Mutating a Minibinder Against an Anti-Anti-Sigma Factor

The target was an anti-anti-sigma factor from Nonomuraea pusilla.

Target sequence: MTAAGAGRRGAPAGTAPSCHLLHADDLVRVTCTRGSGPSVVRLAGEVDASNAAEVGRALARARQIDELIVLDAAGLAFVDVAGVRTLARFCREGWTRLDNVPPRMMRLLRVLNWPLV

Starting binder sequence: KRRVIRILNNIISILKEPIAQGREMSEEIADEIRRQLQGLDLSDPDIRALYEQISYLFEKGSSLSTVLSVVESFRRRQ

In silico complex, binder last:
């Protein structure tokens, strides 16, 4: 039987930075770093049709915490149209700054007439 | 085989979105589709035949829908 008094993680005091895993699968990790500035959500790996919906939900969870999000795509090794659609929609639906956009993503945005802002 | 389906699905999406937008084929769209096809193994005769067929359709100014039909038919055989 699990002992009463399940472990409680103590939150850091004050404004110390914190990092949360929002989503992970075999293709991608989505993390959120909170601190004194806007929350930074980082994508590491690959986003395609198989995981785009889950990535979208993870981004939505980050938005519930902080109205302004920096989405950092430096670690995005692969993205297809489904991934681009999900990321572009997230950027258009709120106050988002998208950093380090891969050339493949920029090209797909242009071809598809999907402006970020 | 998994890579082939991933790339074919991406090409289909690249074709379907402009169709939904009411756009016609353009060099920008054609170039992107060629780029995607070059991610496949062009030494495979079936893939090479697809590449050549689509290139011919681009040269003839074929519609987005005609190219989409060709790619969807090829995917069904995979």
């Amino acid at each position: 039987m699990t002992a009463a008094g399940a472990g409680r993680r103590g939150a850091p005091a004050g404004t110390a930075p914190s990092c949360h895993l929002l989503h992970a699968d075999d293709l991608v990790r989505v993390t959120c770093t909170r601190g004194s500035g806007p929350s930074v959500v980082r994508l590491a790996g690959e986003v395609d049709a198989s995981n785009a919906a889950e990535v979208g939900r993870a981004l939505a969870r980050a938005r519930q915490i902080d109205e302004l999000i920096v989405l950092d795509a430096a670690g995005l090794a692969f993205v297809d149209v489904a991934g681009v659609r999900t990321l572009a929609r997230f950027c258009r639906e709120g106050w988002t700054r998208l950093d380090n956009v891969p050339p493949r993503m920029m090209r797909l945005l242009r071809v598809l007439n999907w402006p970020l802002v | 085989k998994r890579r082939v389906i991933r790339i074919l699905n991406n090409i289909i999406s690249i074709l379907k979105e402009p169709i939904a937008q009411g756009r016609e084929m353009s060099e920008e769209i054609a170039d992107e589709i060629r780029r995607q096809l070059q991610g496949l193994d062009l030494s495979d005769p079936d893939i090479r035949a697809l590449y050549e067929q689509i290139s011919y359709l681009f040269e003839k100014g074929s519609s987005l829908s005609t190219v989409l039909s060709v790619v969807e038919s090829f995917r069904r055989r995979q």

Nothing was measured in the laboratory: every structure and outcome here was predicted by computer.

1. N10R/I14M sent predicted binding sharply downward from the starting design. In the binder's first helix, N10 had rested on target D80 and hydrogen-bonded to the V81 backbone, while I14 lay against target L108. R10 instead reached the target's E46, D48 and F78, and M14 made only glancing contacts. The binder shifted, its R6 losing those same three partners and its E32 gaining a salt bridge to target R104. The new arginine may have displaced the existing one. The starting sequence remained the working design.

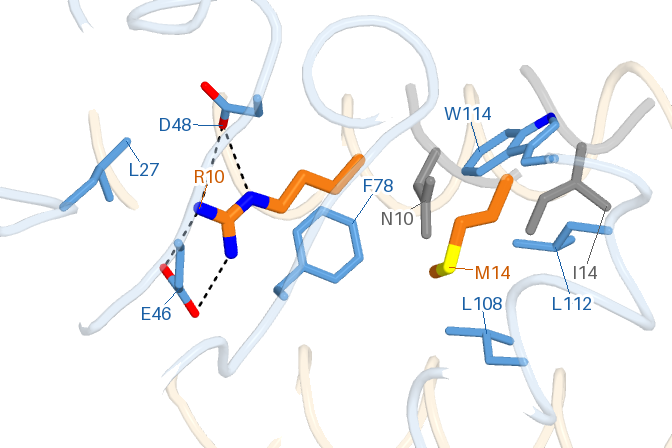
N10R/I14M near target E46, D48, F78, L108, L112 and W114, with old side chains in gray, new ones in orange and target residues in blue. Throughout, dashed lines are the polar contacts of just the one model drawn; the text follows the consensus of the predictions, so the two can differ.

2. In terms of predicted binding, N10H/E32W was a long step backward. E32, in the second helix, had formed a salt bridge with target R107 and touched L108 and V111. Tryptophan removed that charge and added bulk, while histidine replaced the amide that had bonded to the target backbone. The variant could not be placed reliably on the target, so its contacts were unknown. It was discarded.

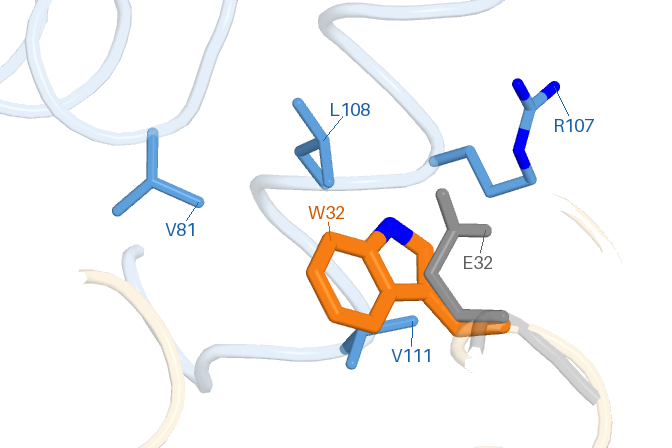
E32W, laid onto the earlier design's pose, with target V81, R107, L108 and V111.

3. With R6N/N10H, the hold on the target was expected to weaken greatly. Binder R6 had formed salt bridges with the target's acidic loop residues E46 and D48 and leaned on F78. The shorter, neutral asparagine kept none of these contacts. H10 stayed against target D80 but exchanged the V81 backbone hydrogen bond for one to R104. Both losses probably mattered, and neither mutation was kept.

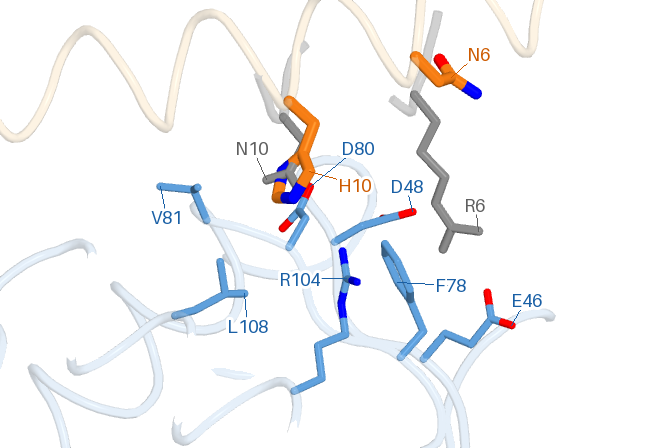
R6N/N10H with target E46, D48, F78, D80, V81 and R104.

4. For S13E/E28F, the prediction was essentially no change in affinity. In the first helix, E13 preserved the serine's contact with target V81 and added a salt bridge to R85. In the second, F28 lay against target R110 and V111 as the glutamate had, but could not form its salt bridge to R110. The gain and loss may have cancelled, or both may have been minor. The working design stayed as it was.

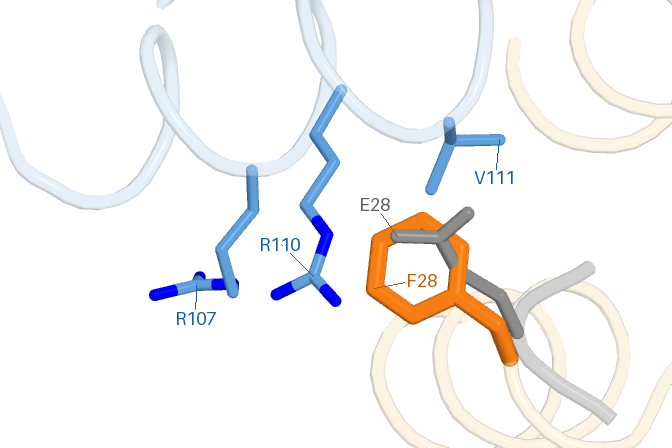
E28F with target R107, R110 and V111.

5. R23M/R35G moved predicted binding steeply down. R23, in the loop between the binder's first two helices, had hydrogen-bonded to the backbone of target V111, which methionine merely brushed. Glycine removed the like-charge pairing of R35 with target R107, but also the packing between them, and it tends to destabilize helices. Binder E28 and E32 both lost contact with V111, suggesting that this side of the interface had loosened. The variant was dropped.

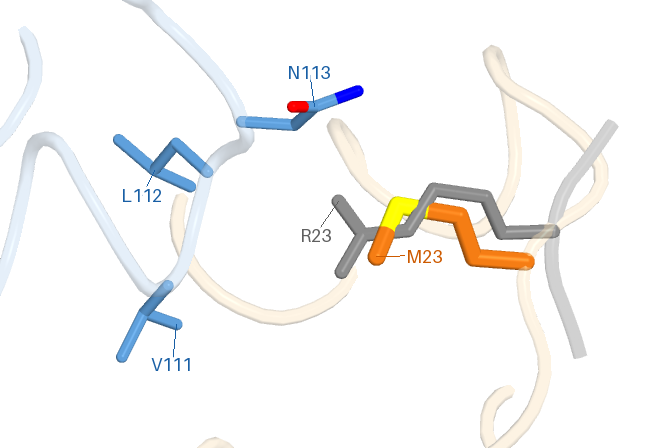
R23M with target V111, L112 and N113.

6. Relative to the working design, R6W/E28D was a setback for predicted binding. Tryptophan made neither of the arginine's salt bridges and only grazed target D48. Aspartate retained the charge of binder E28 but, being one carbon shorter, apparently could not reach target R110, and it scarcely met V111. The right charge seemed of little use without sufficient length. Neither change was carried forward.

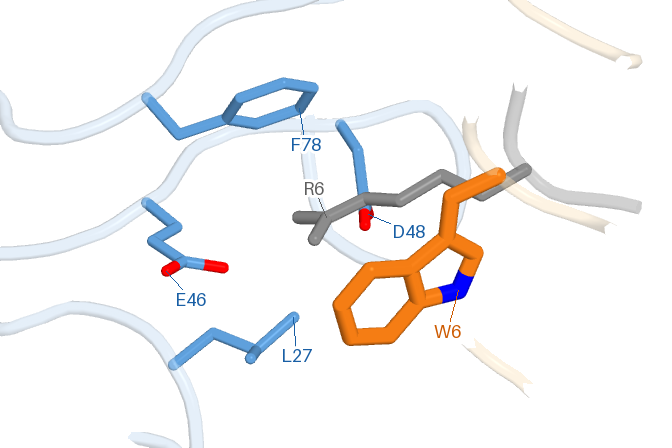
R6W with target L27, E46, D48 and F78.

7. When E32A/R35L was applied to the second helix, binding was predicted to weaken. A32 touched target R107 and V111 but lacked the glutamate's salt bridge and its contact with L108. L35 still lay against R107, now without a competing positive charge. Any relief from repulsion was evidently too small to offset the losses, of which the salt bridge was the likeliest to matter. The pair was not retained.

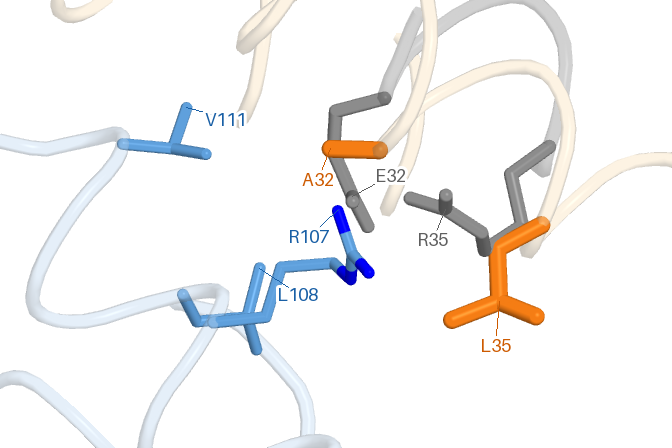
E32A/R35L with target R107, L108 and V111.

8. The forecast for R23L/E32M was a large loss of affinity. Hydrophobic side chains could supply neither the hydrogen bond from binder R23 to the target's V111 backbone nor the salt bridge from binder E32 to target R107. No dependable bound arrangement emerged, so the new contacts could not be assessed, and the variant was set aside.

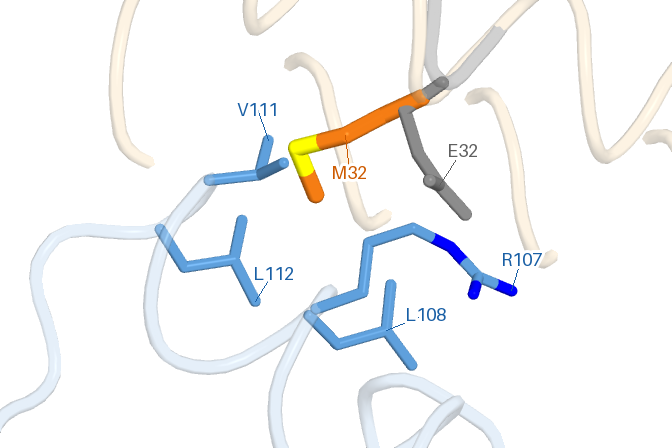
E32M, laid onto the earlier design's pose, with target R107, L108, V111 and L112.

9. Under N10T/I29V, predicted binding went down. Threonine, polar but shorter than asparagine, lost the hydrogen bond to the target's V81 backbone and only skimmed D80, V81 and L108. Binder position 29, in the second helix, had marginal contact with target V111 both before and after. Position 10 was therefore the more likely cause, although a smaller residue at 29 could also have altered the binder's own packing. The working design was unchanged.

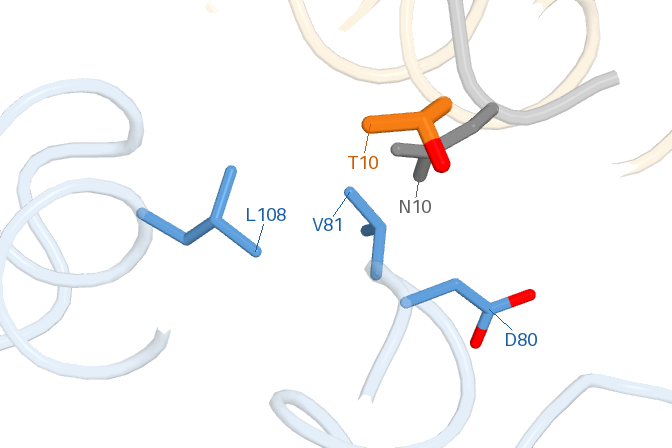
N10T with target D80, V81 and L108.

10. In predicted binding, R6Q/G39M was an improvement on the working design. Q6 replaced the arginine's salt bridges with hydrogen bonds to target E46 and D48 and stayed against F78. M39, at the end of the second helix, reached F78 where glycine had made no lasting contact. Binder I7 also settled onto that ring, and binder R3 gained a salt bridge to E46. Fuller burial of the aromatic ring, with the acids still partnered, plausibly explained the gain, though neither mutation was tested alone. This variant became the working design.

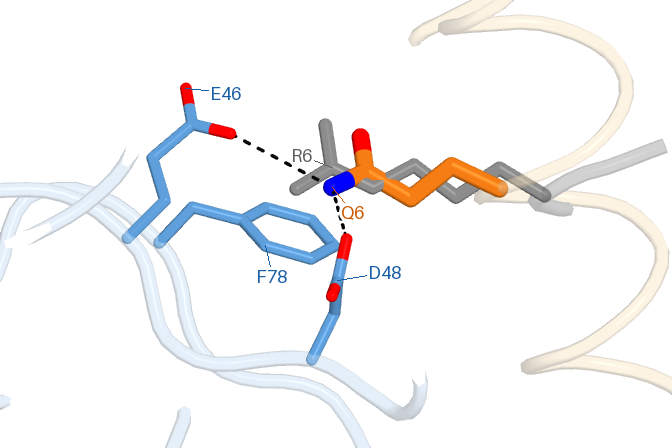
R6Q with target E46, D48 and F78.

11. With P45G/S62K in place, binding was expected to weaken considerably. Neither binder position, 45 in the third helix or 62 in a loop, engaged the target before or after. Nevertheless, binder R3 and Q6 lost their bonds to target E46, and I7 left F78. Direct contacts did not explain this, though exchanging rigid proline for flexible glycine might have disturbed the fold. Both mutations were dropped.

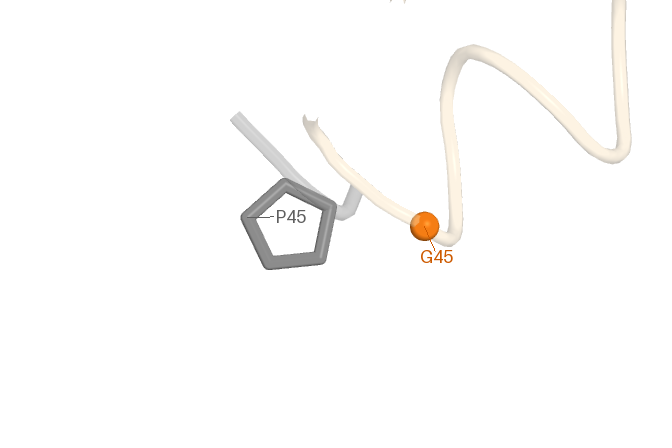
P45G, with no target residue close enough to be drawn.

12. Q6L/E28G carried a prediction of severely reduced affinity. Leucine could not hydrogen-bond to the target's acidic pair and only grazed D48, while the neighboring R3 and I7 lost their holds on target E46 and F78. Glycine at 28 gave up the salt bridge to target R110 and most of the contact with V111. With both binding helices affected, the variant was not kept.

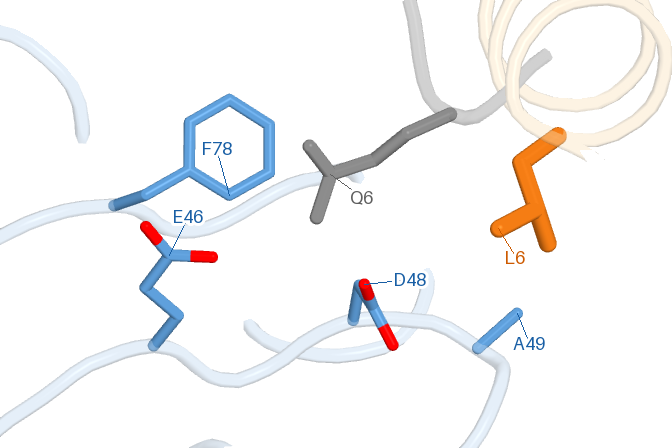
Q6L with target E46, D48, A49 and F78.

13. P18V/R35E shifted predicted binding upward. E35 lay against target R107 as the arginine had, but replaced a like charge with an opposite one, although no salt bridge appeared. V18, in the first helix, lightly touched target V111, whereas proline had lightly touched L112. Binder E28 and E32 lost some packing, on target R110 and L108 respectively. Better charge matching, removal of a helix-straining proline, or both could have accounted for the gain. The two mutations joined R6Q/G39M in the working design.

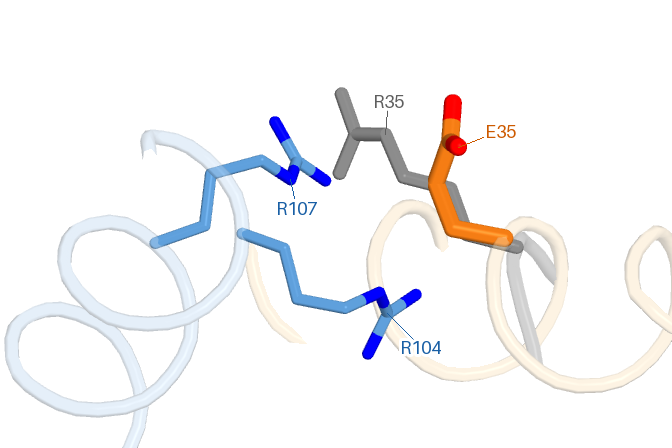
R35E with target R104 and R107.

14. As modelled, R2K/Q6L bound far less well than the new working design. Near the binder's N-terminus, R2 had just reached target D26 and L27, and lysine lost even that. L6 behaved as in variant 12: the hydrogen bonds to target E46 and D48 vanished, along with the R3 salt bridge and the I7 contact with F78. The recurrence implicated leucine, a poor partner for carboxylates. The variant was discarded.

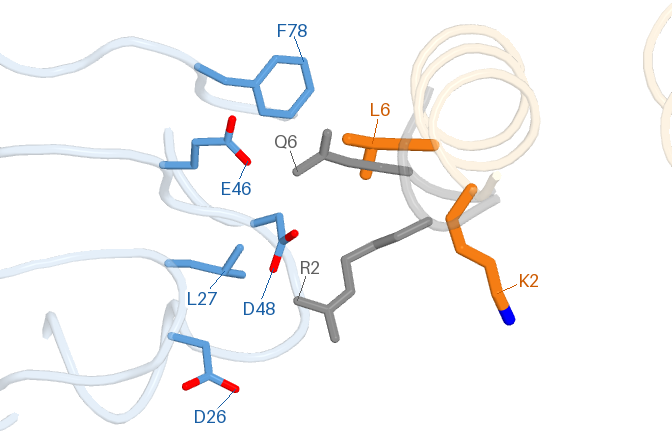
R2K/Q6L with target D26, L27, E46, D48 and F78.

15. When Q6M/R23T was introduced, the model anticipated much weaker binding. Methionine preserved packing on target F78 but not the hydrogen bonds to E46 and D48. T23, much shorter than arginine, lost the bond to the target's V111 backbone. Added contacts between binder N10 and target F78, and between binder E28 and target R110, did not compensate. The working design stood.

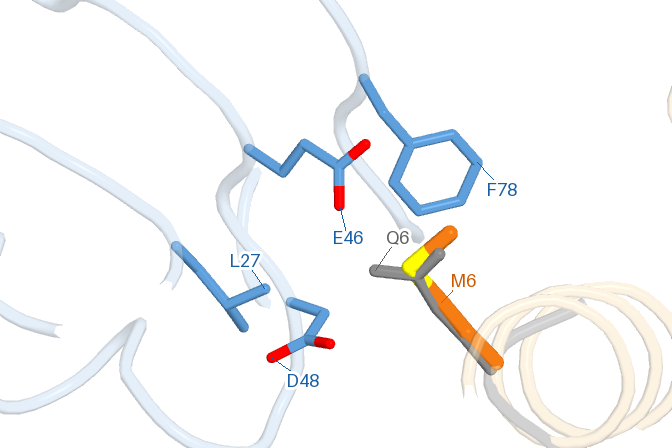
Q6M with target L27, E46, D48 and F78.

16. The computed result for Q6M/E35Q was a loss of affinity. M6 again touched F78 without bonding to the target's acids. Q35 stayed against target R107 and gained a hydrogen bond to it, but gave up the negative charge. The decline was milder than in variant 15, which suggested that losing binder R23 cost more than neutralizing E35. Neither mutation was adopted.

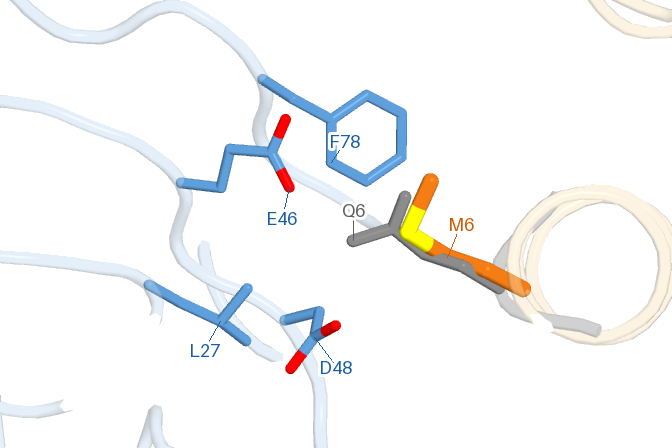
Q6M beside target L27, E46, D48 and F78.

17. R2K/R3E drove predicted binding far downward. K2 again lost the faint contact with target D26 and L27. Reversing the charge at binder position 3 abolished its salt bridge to target E46, and Q6 lost its hydrogen bond to that residue too. Binder E32 regained contact with target L108, but repulsion from the acidic loop probably outweighed this. A contribution from R2K could not be excluded, and the pair was dropped.

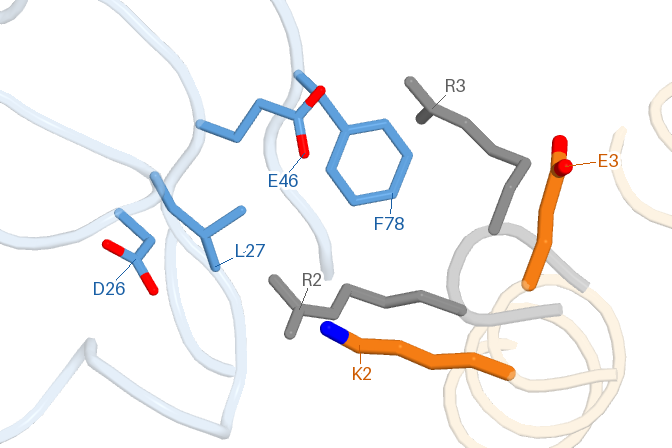
R2K/R3E with target D26, L27, E46 and F78.

18. In terms of predicted binding, Q6R/E32L was a step back from the working design. R6 restored its salt bridges to target E46 and D48 and still touched F78, but binder R3 lost E46, perhaps through competition between the arginines. L32 nestled against target L108 and V111 at the expense of the R107 salt bridge, while binder E35 gained one to target R104. Because both positions changed, this did not establish that glutamine alone surpassed arginine. The variant was not kept.

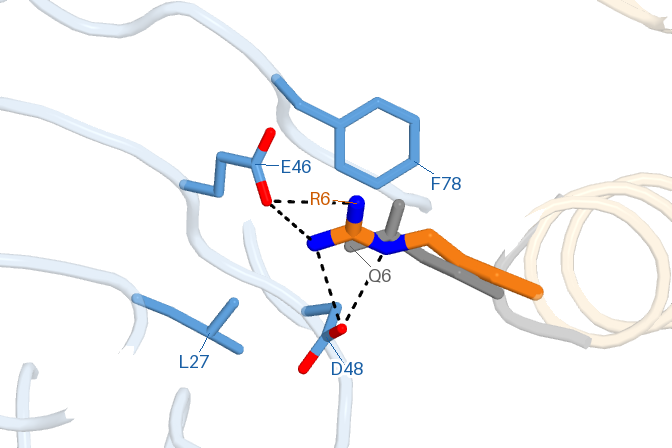
Q6R with target L27, E46, D48 and F78.

The best design overall was variant 13, carrying R6Q/P18V/R35E/G39M. It was predicted to bind far better than the starting design, and its interface was modelled with confidence.

Final binder sequence: KRRVIQILNNIISILKEVIAQGREMSEEIADEIREQLQMLDLSDPDIRALYEQISYLFEKGSSLSTVLSVVESFRRRQ

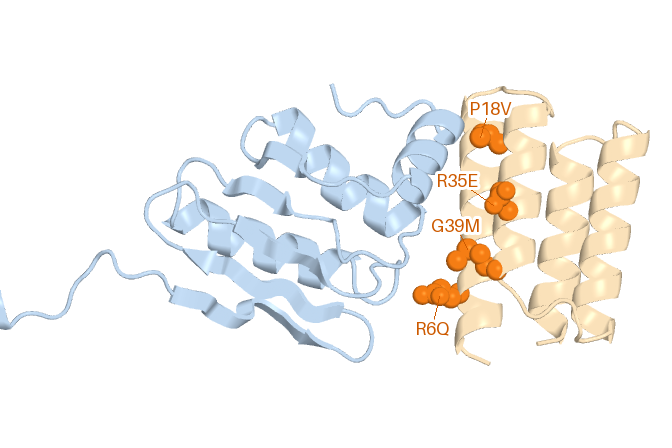
The whole final complex, with the target in pale blue, the binder in pale orange and side chains that differ from the start as orange spheres.

The predictions favored a binder matched to two oppositely charged patches on this target, although mutations always came in pairs and individual roles remained inferences. At the acidic patch, target E46 and D48 were best served by a positive residue at binder position 3 and a long hydrogen-bond donor at 6, here arginine and glutamine. The neighboring F78 suited hydrophobic cover from binder I7 and M39. At the basic patch, target R107 and R110 suited glutamates at binder positions 32 and 35 and at 28, though a variant with phenylalanine at 28 held level.

The predictions also favored keeping the side chains that bonded to the target's backbone: binder N10 to V81 and R23 to V111. Binder Q21 made a similar bond to target L112 and E17 lay against L112 and W114, but neither was varied. Binder I14 supplied hydrophobic contact with target L108.

The changes to avoid, by these predictions, were hydrophobic or short side chains at binder position 6, an acid at 3, replacement of N10 or R23, loss of the charge at 32, and shortening at 28. Even changes away from the interface, at 45 and 62, called for caution.